A nanobody against lipoate–protein ligase, change by change

Our target was a lipoate–protein ligase from Alcaligenes, or possibly one domain of it. The site ran across several strands, a short loop and a neighbouring helical stretch.

The target sequence was: MHAEYKVPGGKLVVIDLDVKDHMIEQARLSGDFFLEPPEALSLINQALQGLSVNSSAEEIAAHVSRALPKDIEMFGLDPQAIGVVVRRALA

The starting nanobody was: EVQLVESGGGLVQPGGSLTLSCAASGFIDAAYLNAWYRQAPGKKRELVAYISNSGSDYYMDSVKGRFTISRDNAKNSVYLQMNSLRAEDTAVYYCAKYYILEDGGYPYYKPYWGQGTLVTVSS

Residues are numbered sequentially along each chain, with no antibody scheme. Every structure and outcome here was computed, and none was confirmed by experiment. Each step changed a nanobody residue in the working design, meaning the best one so far.

We began with D57Y in CDR2, where the aspartate's backbone hydrogen-bonded to target K11. Predicted engagement was reduced relative to the start, which we kept. The variant could not be placed reliably, and a backbone contact does not explain why the side chain mattered.

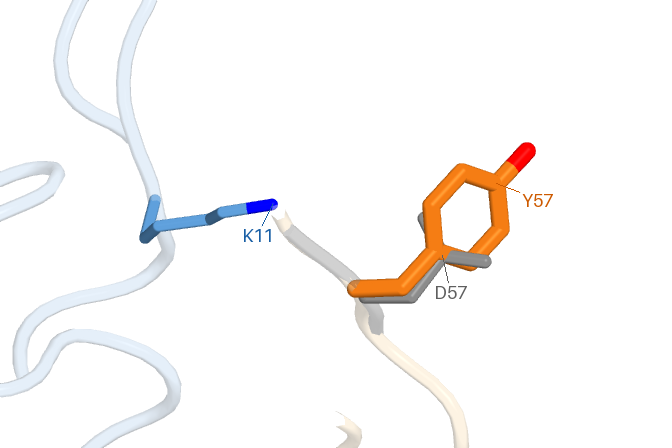
D57Y beside target K11, with the old side chain in gray, the new one in orange and the target in blue. Throughout, dashed lines are the polar contacts of just the one model drawn; some don't hold up in repeat predictions, and the text doesn't count them.

Next came P107N in CDR3, where proline rested against target R28. Here the change raised predicted binding, giving a new working design. Asparagine kept that contact and added hydrogen bonds to the target's N45 and L29 backbone, while the backbone of binder G105 bonded to target R28. The amide probably satisfied polar groups that proline could not.

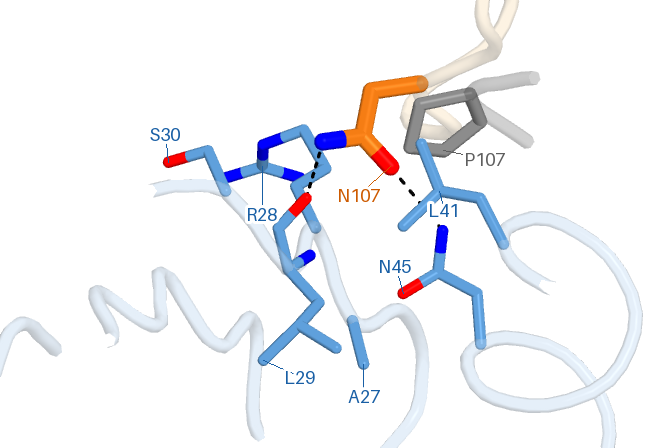
P107N with target R28, L29 and N45.

Y109W enlarged a CDR3 ring that lay against target F34, P38 and L41. Introducing it left modelled binding about the same, so tyrosine stayed. Tryptophan also reached target F33 and L35, but binder E102 lost its salt bridge to target R28, perhaps cancelling the benefit.

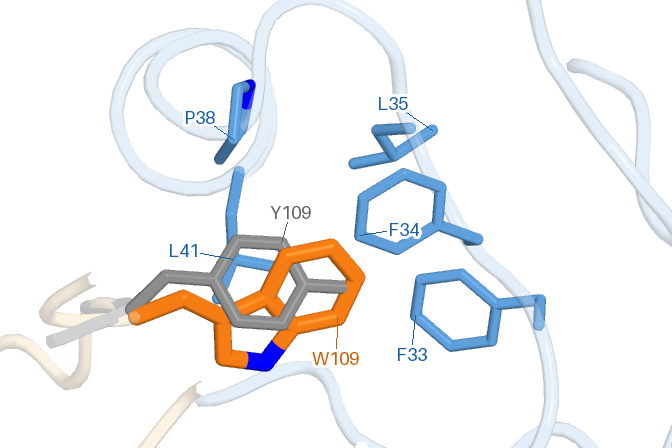
Y109W among target F33, F34, L35, P38 and L41.

N107D put an acid in place of the asparagine bonded to target L29 and N45. According to the model, this greatly decreased binding, and no dependable pose emerged. Aspartate has nearly the same shape, but its side chain cannot donate a hydrogen bond, which the target backbone probably required.

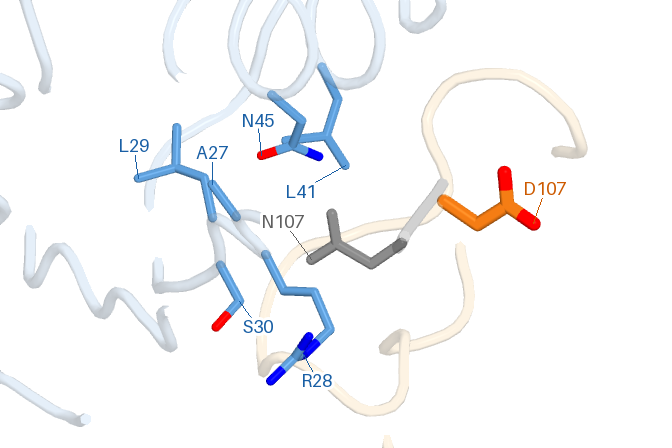
N107D laid onto the earlier pose, with target R28, L29 and N45.

Y98H changed a CDR3 tyrosine that sat against target F34 and P38. Predicted engagement fell far below that of the working design, and the complex was uncertain. The smaller, more polar histidine may have covered this hydrophobic patch poorly.

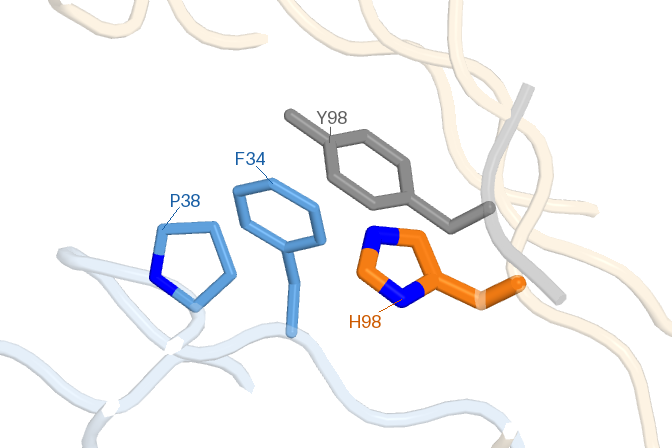
Y98H with target F34 and P38.

Back in CDR2, S52Y replaced a serine that touched target D32 and hydrogen-bonded to it. Here the change sharply lowered expected binding. There was no trustworthy pose to inspect, but tyrosine was plausibly too bulky so close to the target's loop.

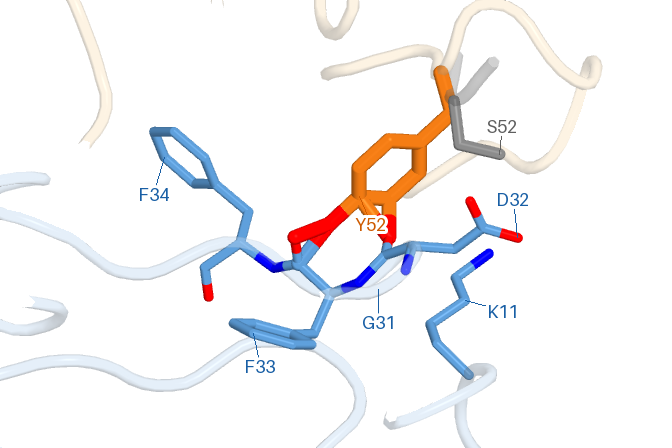
S52Y near target K11, G31, D32, F33 and F34.

S52N offered target D32 an amide in place of that same hydroxyl. Introducing it lowered predicted binding, again without a settled pose. Even a modest increase in size seemed unwelcome, and serine remained.

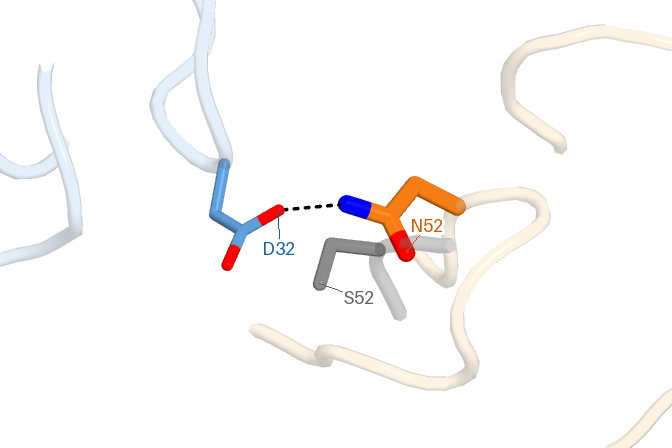
S52N beside target D32.

Then came Y106T in CDR3, where tyrosine hydrogen-bonded to target Q49. According to the model, binding increased greatly, and the change joined P107N in the working design. Threonine bonded instead to the target's N45 and A27 backbone, suggesting that a short side chain put its hydroxyl in a better place. Elsewhere, binder Y37 met target F34 and binder Y50 met target F33, while binder Y109 left F34 and binder E102 lost its salt bridge.

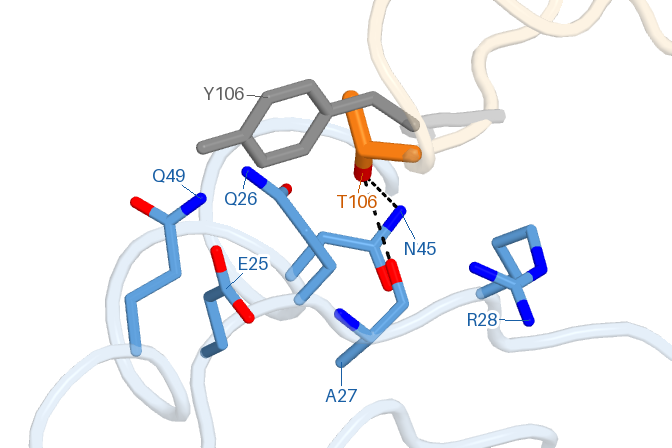
Y106T with target A27, N45 and Q49.

Y98T removed the ring lying against target F34 and P38. Computed engagement was much reduced relative to the working design, with no reliable placement. Threonine kept a hydroxyl but probably lacked the reach and flat surface to cover that patch.

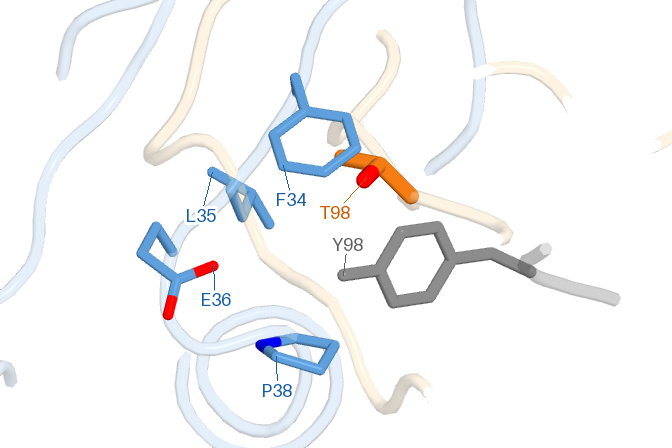
Y98T laid onto the earlier pose, with target F34, E36 and P38.

G105S added a side chain to a CDR3 glycine whose backbone bonded to target R28. Here predicted binding dropped steeply. Serine only grazed target Q26, A27 and R28, and binder E102 no longer leaned on R28. The loop may have needed glycine's small size or unusual backbone freedom to approach the strand.

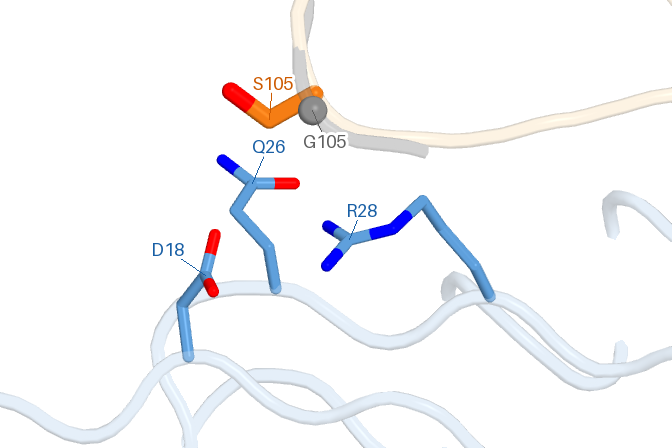
G105S near target D18, Q26 and R28.

S52R put a positive charge where serine bonded to the target's acidic D32. Introducing it greatly lowered modelled binding and left the pose unresolved. You might have expected a salt bridge, but arginine was probably too long for the space.

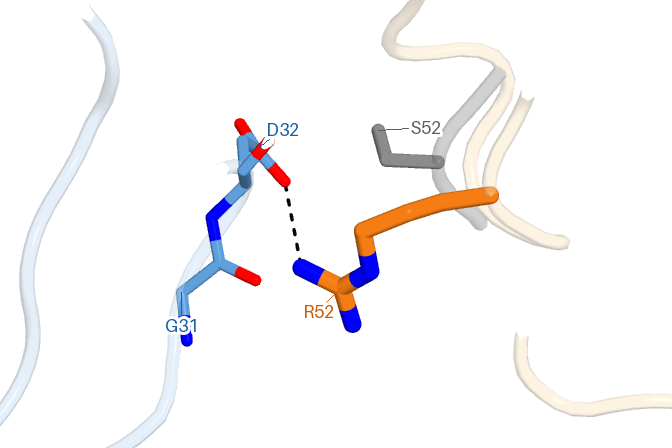
S52R with target G31 and D32.

N107R replaced the asparagine that touched target R28 and bonded to L29 and N45. The model indicated a large decrease in binding and gave no credible arrangement. Arginine likely could not reproduce the amide's short-range bonds, and target R28 may have repelled it.

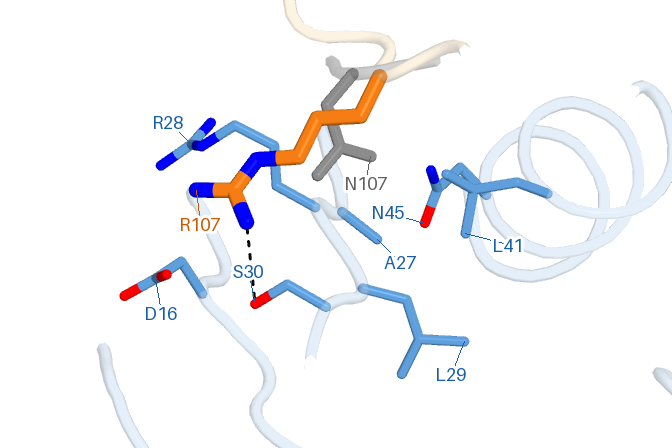
N107R laid onto the earlier pose, with target R28, L29 and N45.

In CDR1, A31P changed an alanine with no consistent contact with the target. Predicted engagement was much improved, and we carried the change forward. Proline made no lasting contact either, but binder Y98 gained a hydrogen bond to target E36, and binder P111 settled against target P38. Binder Y32 lost its bond to the backbone of target G31. Proline may have stiffened CDR1 and shifted its neighbours, though the contacts do not establish that.

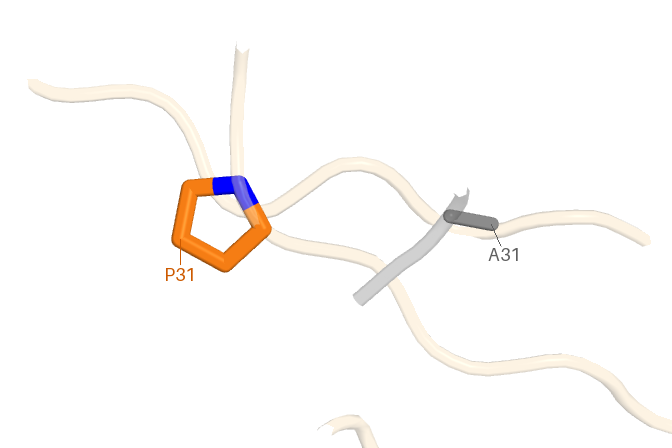
A31P with the old binder laid onto the new pose and no target residue close enough to draw.

S52N was then tried in this new background, where serine still touched and bonded to target D32. Here it lowered computed binding by a wide margin. Asparagine kept a hydrogen bond to D32 but lost the close packing, and binder Y50 came away from target F33. Apparently the snug fit mattered as well as the bond.

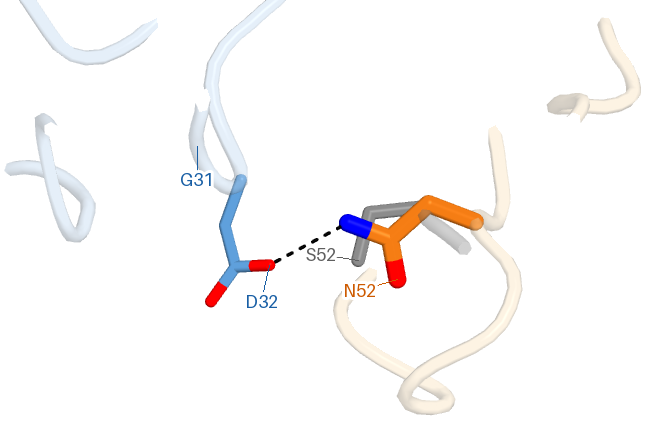
S52N with target G31 and D32.

Y109F removed the hydroxyl from a ring that now rested on target L35, P38 and L41. Introducing it lowered predicted binding. Phenylalanine traded target L35 for F34, while binder Y37 lost its packing on target F34, binder Y98 its bond to target E36, and binder P111 its contact with target P38. The hydroxyl had no evident target partner, so it may have helped position the loop, a job that tryptophan could perhaps also do.

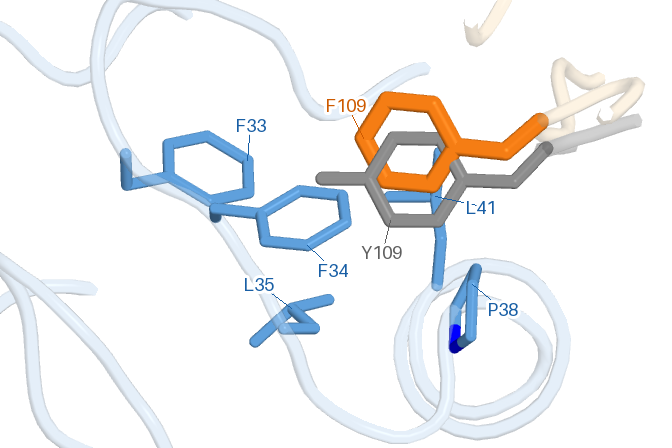
Y109F among target F34, L35, P38 and L41.

Y98V replaced the tyrosine that covered target F34 and P38 and now also bonded to E36. According to the model, binding decreased greatly, and no convincing pose was found. As with histidine and threonine, the likely problem was the loss of the large ring, for which hydrophobicity alone did not compensate.

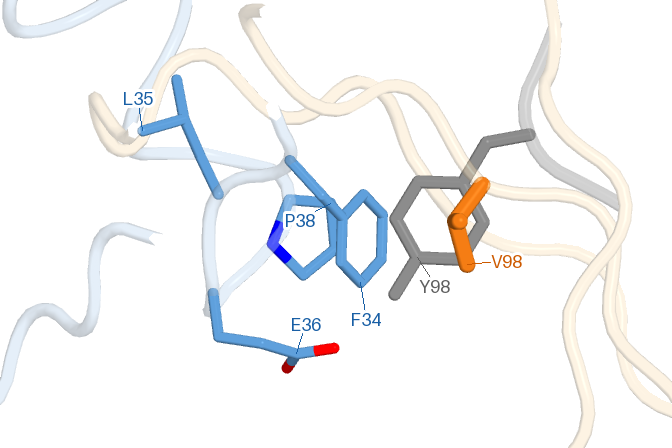
Y98V laid onto the earlier pose, with target F34, E36 and P38.

The best design overall was therefore A31P+Y106T+N107 in its changed positions, that is, the start with A31P+Y106T+P107N. It was predicted to bind far better than the start, with a confidently modelled interface.

Its sequence was: EVQLVESGGGLVQPGGSLTLSCAASGFIDAPYLNAWYRQAPGKKRELVAYISNSGSDYYMDSVKGRFTISRDNAKNSVYLQMNSLRAEDTAVYYCAKYYILEDGGTNYYKPYWGQGTLVTVSS

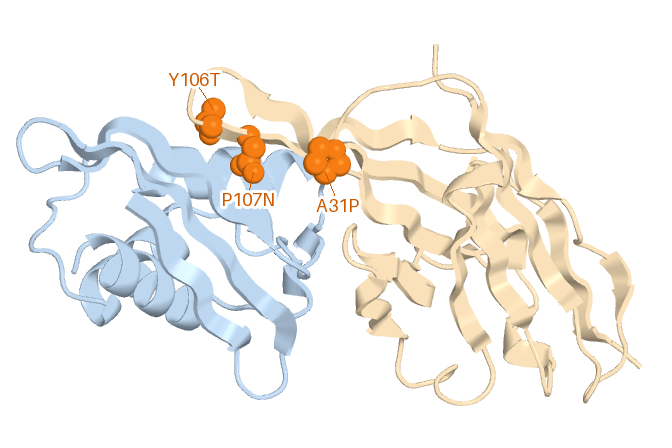
The whole final complex, with the target in pale blue, the binder in pale orange and the side chains that differ from the start as orange spheres.

So what did this target want? The predictions favored hydrophobic cover over target F34, P38, L41 and F75, supplied by binder L33, Y37, L47, Y50, Y58, Y98 and Y109. Of those, only 98 and 109 were varied. Position 98 preferred tyrosine to every smaller replacement, while 109 accepted tyrosine or tryptophan and did less well with phenylalanine.

Around that patch, they favored compact residues with well-placed hydrogen bonds. On the binder, that meant serine at 52 against target D32, and glycine at 105, threonine at 106 and asparagine at 107 along the target's Q26 to L29 strand, the latter two also reaching N45. Proline at binder position 31 appeared to help indirectly. The changes to avoid, on these predictions, were anything larger at 52, tyrosine at 57, a smaller residue at 98, an added side chain at 105, and a charge of either sign at 107.